Nanobody variants against an Enterococcus DUF2187 domain-containing protein

The target is a DUF2187 domain-containing protein from Enterococcus, possibly a single domain of it: MEVNDIVIVSDEFKTTNGYLIGHIGRVTSIKKEKDNPITVTFFHTDDIEIFHESELTILKMGESNGGN

The starting design is a nanobody (VHH): EVQLLESGGGEVQPGGSLRLSCAASGFTFSNYFMSWYRQAPGKQREWVSVIVTSGRTRYAESVKGRFTISRDNAKNTLYLQMSSLRAEDTAVYYCTSLWINLEDPSRYEVYWGQGTLVTVKP

Folding the sequences together gives this model.
């Protein structure tokens, strides 16, 4: 998992942020020393929350494209 | 002049079925993630389902096996087929679209429809 990865909050694992299940965001920071190292900024709400990678599913890059 | 126009809501008995549609215009539909969200009175808006540009789908646990999301890129239309409806499915259902720049994912576009009401009688 890398900064700028596009992720969705998984519905398959327990998360402390259950209201965010299924929301799509961008990984904006990774601090590997933390228990919840992955910071996600969400597209629809601009919320910023921290996660363990097991709480997130990476969406492949070809699944959203630019422009007209 | 982006528009997302939901339709197909209404009243239904428990166990019934409805098909929601979302007509999209003003953008290249096939390049957007399409999602359904819903909001029941007095509650936070919650995610229901997403269909990504490759056609893969995901569902909230509460609707798996009962709801099917689909898209018709030739008609610029998103669908939600709902079956086995329950009282807790009563909500305003919103269509939303998301485009993300592949070269710079901090650049993105989000659009929302006005919503369509689904009422499942107690």
């Amino acid at each position: 998992m890398e900064v700028n990865d596009i992720v969705i909050v998984s519905d398959e694992f327990k998360t402390t942020n259950g209201y965010l299940i299924g929301h799509i965001g961008r990984v904006t920071s990774i601090k590997k020393e933390k228990d919840n190292p992955i910071t996600v900024t969400f597209f629809h709400t601009d919320d910023i929350e921290i996660f363990h990678e097991s709480e997130l599913t990476i969406l492949k890059m070809g699944e959203s494209n630019g422009g007209n | 002049e982006v528009q997302l126009l939901e339709s197909g809501g209404g009243e239904v008995q428990p166990g019934g079925s409805l098909r929601l549609s979302c007509a999209a215009s003003g953008f290249t539909f096939s390049n957007y993630f399409m999602s359904w969200y819903r909001q029941a009175p007095g509650k936070q808006r919650e995610w229901v389902s997403v269909i990504v540009t490759s056609g893969r789908t995901r569902y909230a646990e509460s609707v798996k096996g009962r709801f099917t999301i689909s898209r018709d890129n030739a008609k610029n239309t998103l669908y939600l087929q709902m079956s086995s409806l329950r009282a807790e499915d009563t909500a305003v259902y919103y269509c939303t679209s998301l485009w993300i720049n592949l070269e710079d994912p901090s650049r993105y576009e989000v659009y929302w429809g006005q919503g369509t009401l689904v009422t499942v009688k107690p």

All structures and binding outcomes here are predicted, and none is measured. Residues are numbered sequentially along each chain, not by an antibody scheme.

The starting nanobody sits on the target through both its loops and its framework. In CDR3, Thr96, Leu98, Ile100, Tyr108 and Val110 cover a target patch made of Ile6, Ile24, Phe43 and His44, with framework Trp112 alongside. The binder's Pro105 meets target Asn4, its Tyr37 and Trp47 lie along target Ile21 to His23, and its Arg58 rests on target Ile8 and Thr57. Target Asp11 forms a salt bridge with binder Lys64 but also lies near the like charge of binder Glu61.

The first design, F33I/L102K, is predicted to boost binding over the start. In CDR1, Phe33 lies against target Leu59, whereas the smaller Ile33 meets target Ile24, Glu63 and Ser64. In CDR3, position 102 moves from target Ser64 to Met61 and Asn65. Lysine may suit this largely polar C-terminal tail better than leucine, though the two effects cannot be separated here. Both replacements are carried forward.

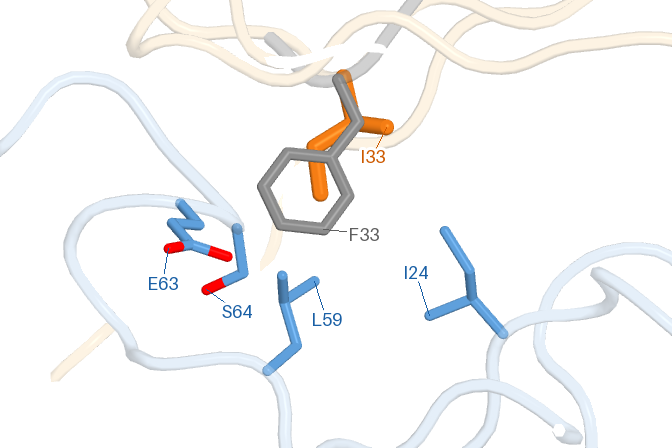
F33I beside target Ile24, Leu59, Glu63 and Ser64, with the old side chain gray, the new one orange and target residues blue. Only one of the repeated predictions is pictured each time, with dashes for its possible hydrogen bonds; the description keeps to bonds found in a majority of the models.

V52A/P105D is predicted to be severely damaging. In the best design so far, Val52 touches target Glu63 and Pro105 touches target Asn4, but the variant cannot be placed reliably on the target. Lost packing or a loop loosened by removing proline could be responsible. Neither replacement is kept.

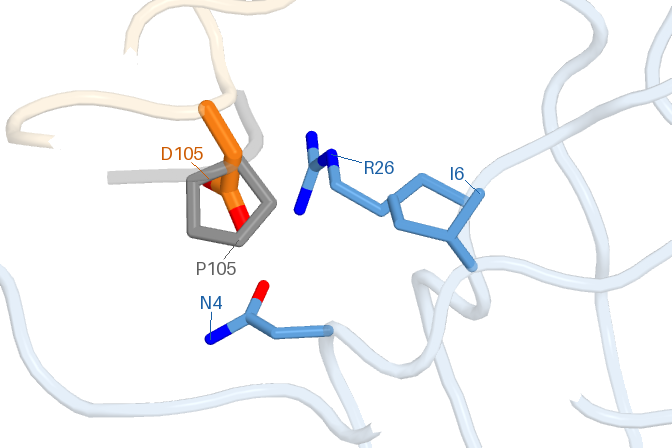
P105D with target Asn4, Ile6 and Arg26.

T53A/L98I is predicted to be tolerated, with no clear gain. Ala53 lacks the hydrogen bond from Thr53 to the backbone of target Gly62, while Ile98 keeps leucine's contacts with target Ile24, Phe43 and His44. The nanobody shifts, bringing its Trp47 onto target Ile8 and its Val50 onto target Ile24. An aliphatic side chain of the same size seems acceptable at 98, but the pair is not adopted.

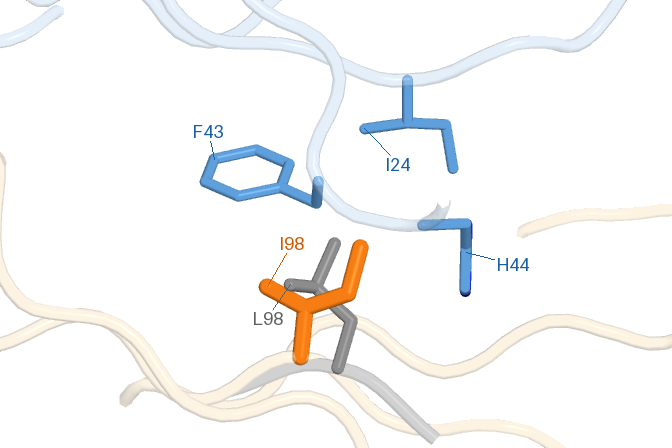
L98I among target Ile24, Phe43 and His44.

T53S/V110H is expected to reduce affinity. Thr53 bonds to the backbone of target Gly62 and Val110 lies on target Phe43 and His44, but the variant gives no dependable pose for comparison. Since serine keeps a hydroxyl, the larger, more polar histidine is a plausible but unproven cause.

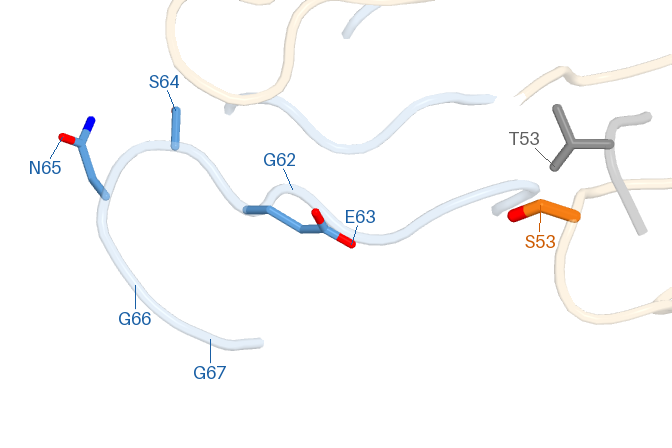
T53S beside the target stretch from Gly62 to Gly67.

T53V/L98Y underperforms by a wide margin in silico. Valine removes the hydroxyl at 53, and tyrosine puts a large ring with a polar tip where Leu98 fits against target Ile24, Phe43 and His44. No trustworthy pose emerges. Because the Ala53 design manages without that hydroxyl, crowding at 98 is the likelier explanation.

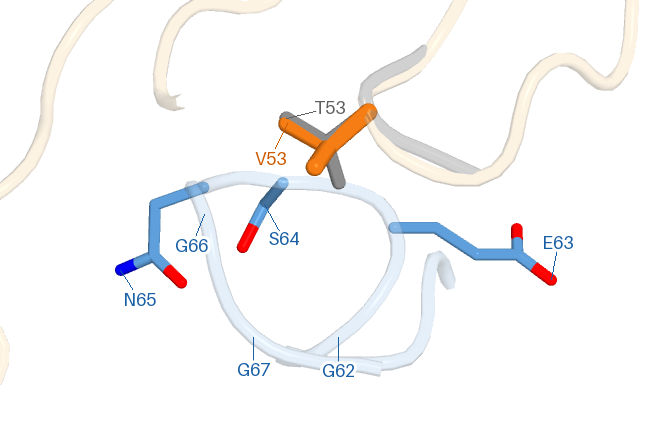
T53V laid onto the earlier design's pose, with target Gly62 to Gly67.

N101S is predicted to be harmless, leaving the design about level. Asn101 only grazes target Met61 and Asn65, and Ser101 has no lasting contact, so there seems little to lose. Nearby, binder Ile33 trades target Ser64 for Met61 without evident benefit. Asn101 stays.

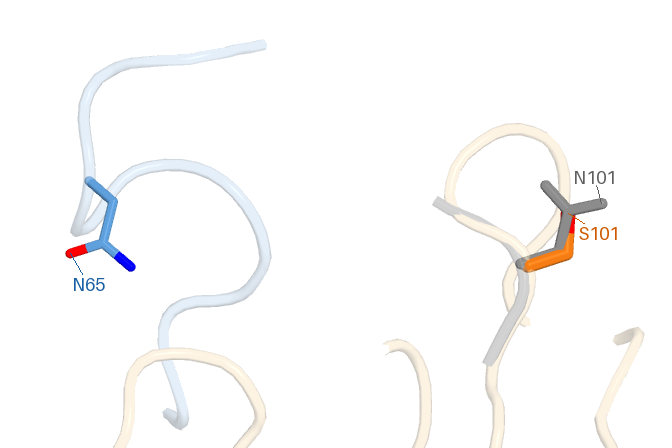
N101S near target Asn65.

S54D is expected to enhance affinity. In CDR2, Ser54 brushes target Glu63, and Asp54 has no stable partner, so its own contacts do not explain the gain. Elsewhere, binder Arg56 and Lys102 gain hydrogen bonds to the backbone of target Lys60 and Gly62, respectively, while binder Thr53 loses its bond to Gly62. The benefit may come indirectly from this altered hold on the tail. Asp54 joins Ile33 and Lys102 in the best design so far.

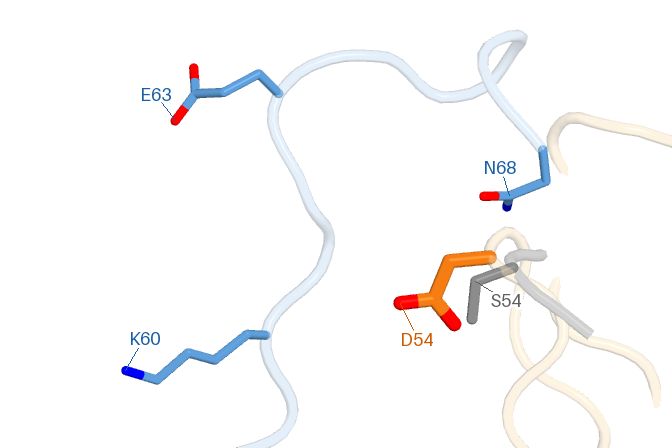
S54D with target Lys60, Glu63 and Asn68.

V50W/L98M is predicted to diminish binding. Val50 hardly reaches target Ile8 and Ile24, whereas Trp50 presses on both and bonds to the backbone of target Gly22. Met98 keeps leucine's partners, but binder Arg58 leaves target Ile8. The added contacts may not repay the cost of fitting a bulky ring or ordering a flexible methionine.

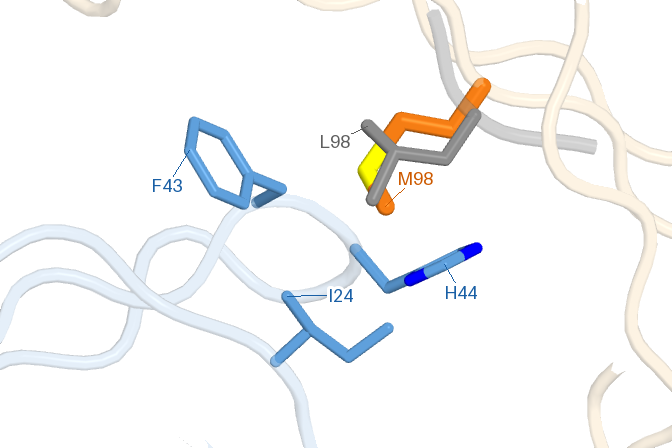
L98M against target Ile24, Phe43 and His44.

D54S/K102L, which restores two starting residues, is predicted to be harmful. Lys102 hydrogen-bonds to the backbone of target Gly62 and Glu63, while Leu102 merely rests against target Met61, Asn65 and Gly66. Ser54 again skims target Glu63, and binder Arg56 loses its bond to target Lys60. Backbone bonds to the tail appear useful, although removing Asp54 could explain the result by itself.

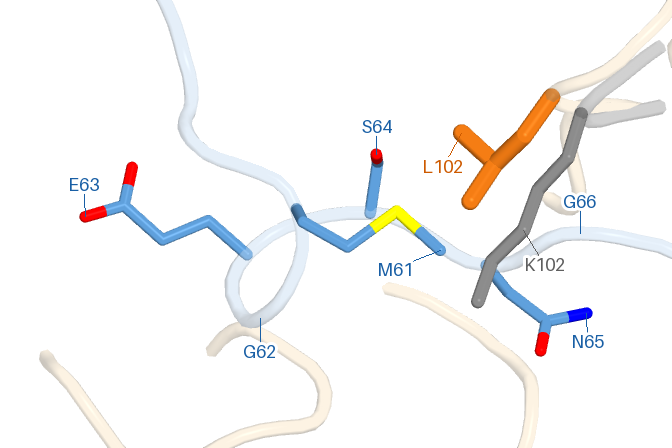
K102L along target Met61 to Gly66.

K102H underperforms the best design so far in silico. His102 makes only glancing contact with target Gly66 and Asn68, giving up lysine's bonds to the backbone of Gly62 and Glu63. This single replacement suggests that lysine's reach and charged amine suit the tail's carbonyls better than a short ring does.

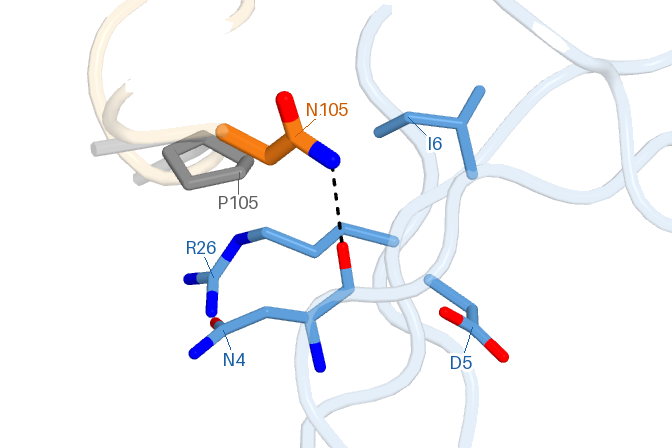
K102H is not drawn here; the view shows P105N with target Asn4, Asp5, Ile6 and Arg26.

T96N/P105N is expected to lower affinity. Asn96 keeps the hydrogen bond to target His44 but loses threonine's packing there, and binder Leu98 also lets go of His44. Where Pro105 lay against target Asn4, Asn105 bonds to its backbone and touches target Ile6 and Arg26. Poorer coverage of His44 or a looser loop may outweigh these additions.

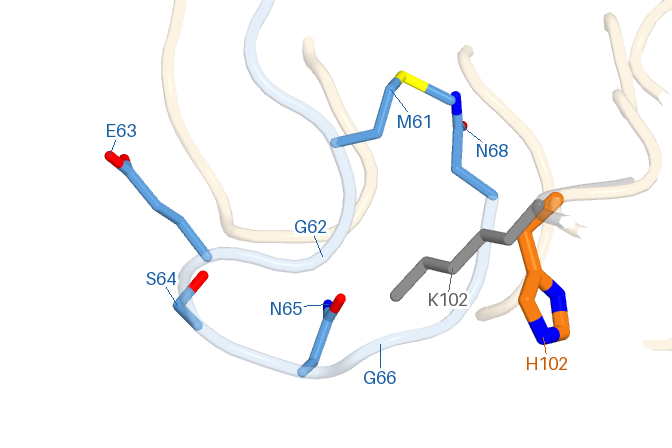
K102H with target Met61 to Gly66 and Asn68.

T53N is predicted to be damaging. Threonine and asparagine both make only faint contact with target Met61. However, binder Arg56 loses its bond to the backbone of target Lys60, and binder Lys102 its bond to that of Glu63. The cost may therefore lie in disturbing how other residues hold the tail.

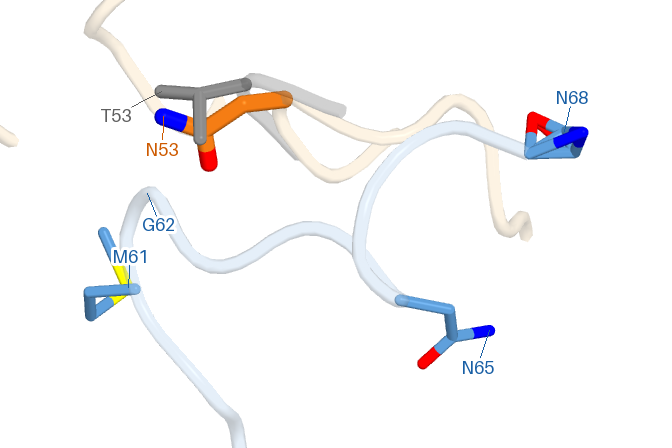
T53N near target Met61, Gly62, Asn65 and Asn68.

S30P/L98F is predicted to diminish binding sharply. Position 30 has no steady contact before or after. Phe98 retains target Ile24 and Phe43 but loses His44, and the nanobody shifts, taking its Tyr37 off target His23 and its Arg58 off target Ile8. As with tyrosine, a ring at 98 may be too bulky, though proline could also distort CDR1.

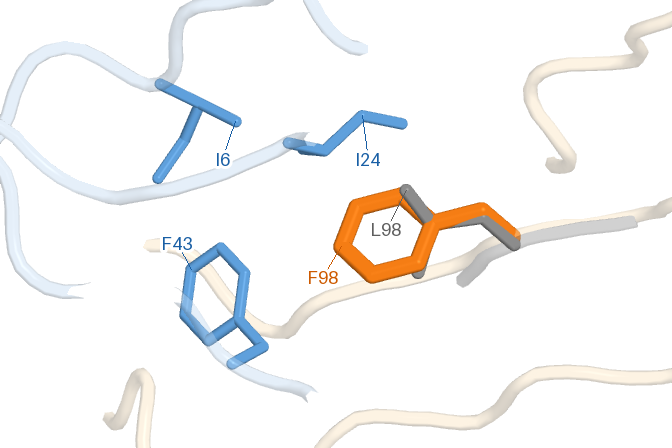
L98F with target Ile6, Ile24 and Phe43, the old binder laid onto the new pose.

P105W is expected to reduce affinity greatly. Trp105 extends proline's contact with target Asn4 to Ile6 and Arg26, while binder Arg58 moves from target Ile8 to Thr57. These contacts do not account for so large a loss. Proline may matter chiefly because it constrains the shape of CDR3.

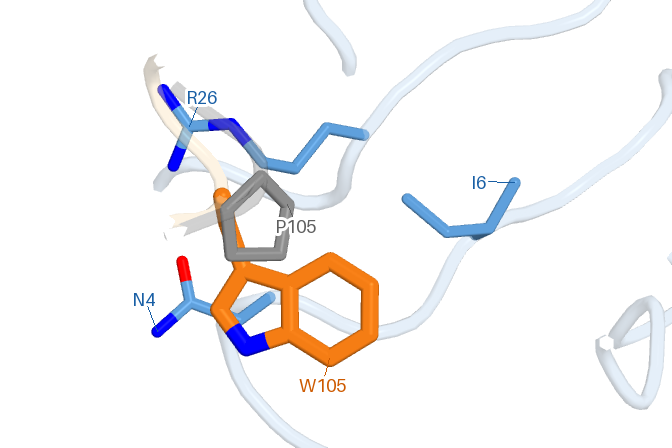
P105W beside target Asn4, Ile6 and Arg26.

L98G/I100T is predicted to be very harmful. Together, Leu98 and Ile100 cover target Ile6, Ile24, Phe43 and His44. Glycine removes one side chain, threonine makes the other smaller and more polar, and no reliable pose remains. The pair probably strips away the hydrophobic center of the interface.

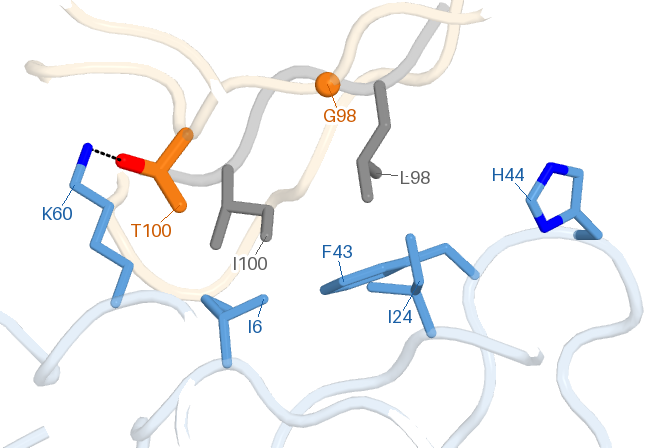
L98G and I100T with target Ile6, Ile24, Phe43, His44 and Lys60.

W99Q/S106Y underperforms heavily in silico. Trp99 lightly touches target Asn65, whereas Gln99 finds no steady partner. Ser106 just reaches target Arg26, and Tyr106 leans on target Asn4 instead. The pose changes, separating binder Leu98 from target His44 and binder Tyr37 from target His23. Either replacement might reshape CDR3 enough to unseat it.

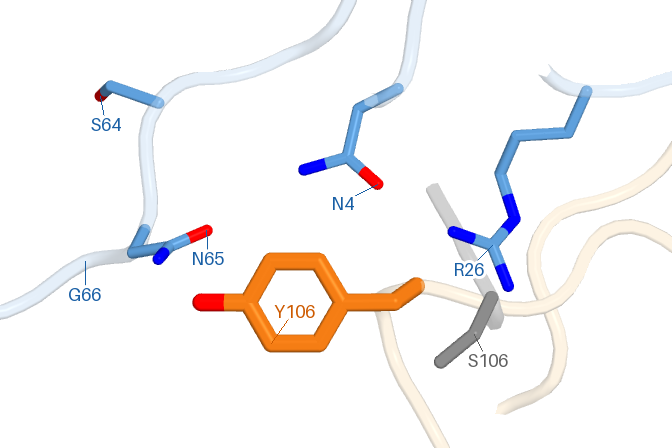
S106Y with target Asn4, Arg26 and Ser64 to Gly66, the old binder laid onto the new pose.

S106W is predicted to diminish binding. Tryptophan turns serine's marginal contact with target Arg26 into fuller packing, but binder Lys102 loses its bond to the backbone of target Gly62. Bulk here may cost more elsewhere in the loop than it gains locally.

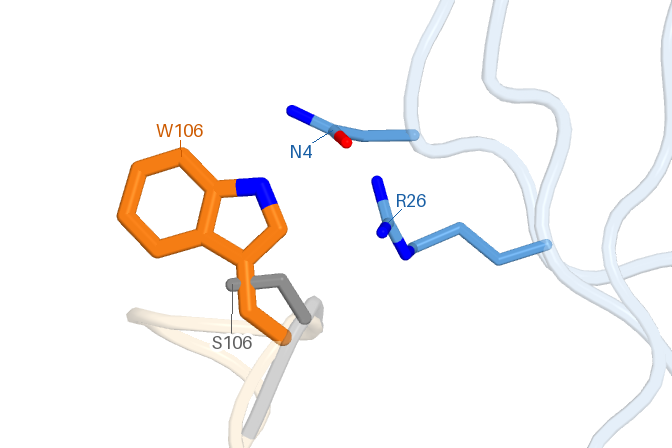
S106W with target Asn4 and Arg26.

Y59F/Y108G is expected to reduce affinity. Position 59 stays on the fringe of target Asp11 with either ring. Tyr108 lies against target Phe43, which Gly108 scarcely reaches, and binder Arg56 and Lys102 lose bonds to the tail. Lost aromatic packing is the more direct explanation, though it is not tested alone.

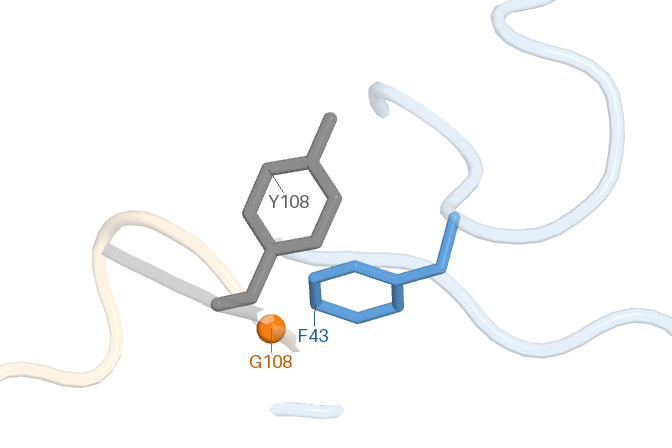
Y108G beside target Phe43.

S30K/G55A is predicted to be advantageous. Neither position holds a steady target contact before or after, but binder Val52 now meets target Leu59 and binder Trp99 meets target Gly67. An indirect effect on loop shape or charge is possible, and neither replacement can be credited alone. Both are kept.

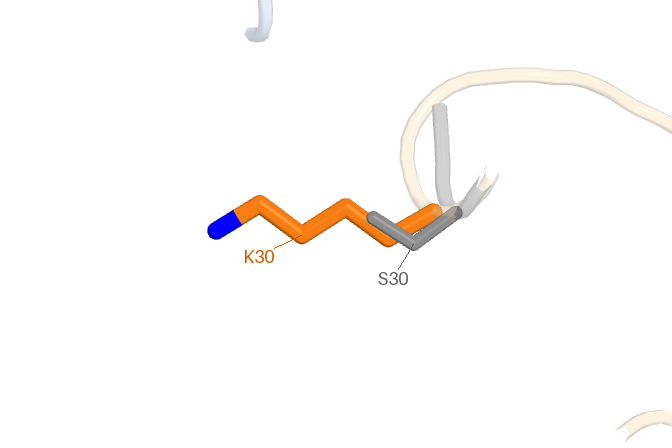
S30K, with no target residue close enough to be drawn.

The best design overall carries S30K/F33I/S54D/G55A/L102K and far outperforms the start in silico, with moderate confidence in its predicted interface. Its sequence is: EVQLLESGGGEVQPGGSLRLSCAASGFTFKNYIMSWYRQAPGKQREWVSVIVTDARTRYAESVKGRFTISRDNAKNTLYLQMSSLRAEDTAVYYCTSLWINKEDPSRYEVYWGQGTLVTVKP

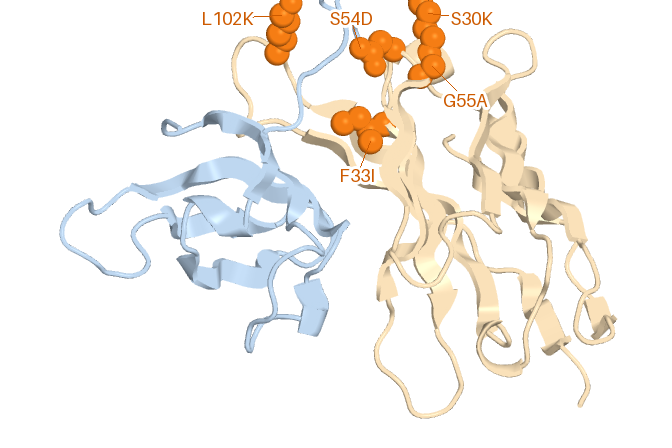
The whole final complex, with the target pale blue, the binder pale orange and side chains that differ from the start as orange spheres.

The predictions favor a binder that covers target Ile6, Ile24, Phe43 and His44 with closely fitting, mostly nonpolar side chains. That means leucine or isoleucine at 98, aliphatic Ile100 and Val110, aromatic Tyr108 and Trp112, and Thr96 to both pack against and bond to His44. Framework Tyr37 and Trp47 extend this surface over target Ile21 to His23.

Along the target's tail, they favor hydrogen bonds to the backbone. In the final model these come from binder Thr28, Asn31, Arg56 and Trp99, while binder Ile33 and Val52 rest on target Met61 and Leu59. Lysine is preferred at binder position 102, although its only steady contact in that model is with target Asn65. Asp54 and the Lys30/Ala55 pair seem to help without direct contact.

The predictions argue against designs that put an aromatic ring or glycine at 98, replace Pro105, add bulk at 106 or remove the ring at 108. Extra contacts from a larger side chain are a poor guide to predicted affinity on this target.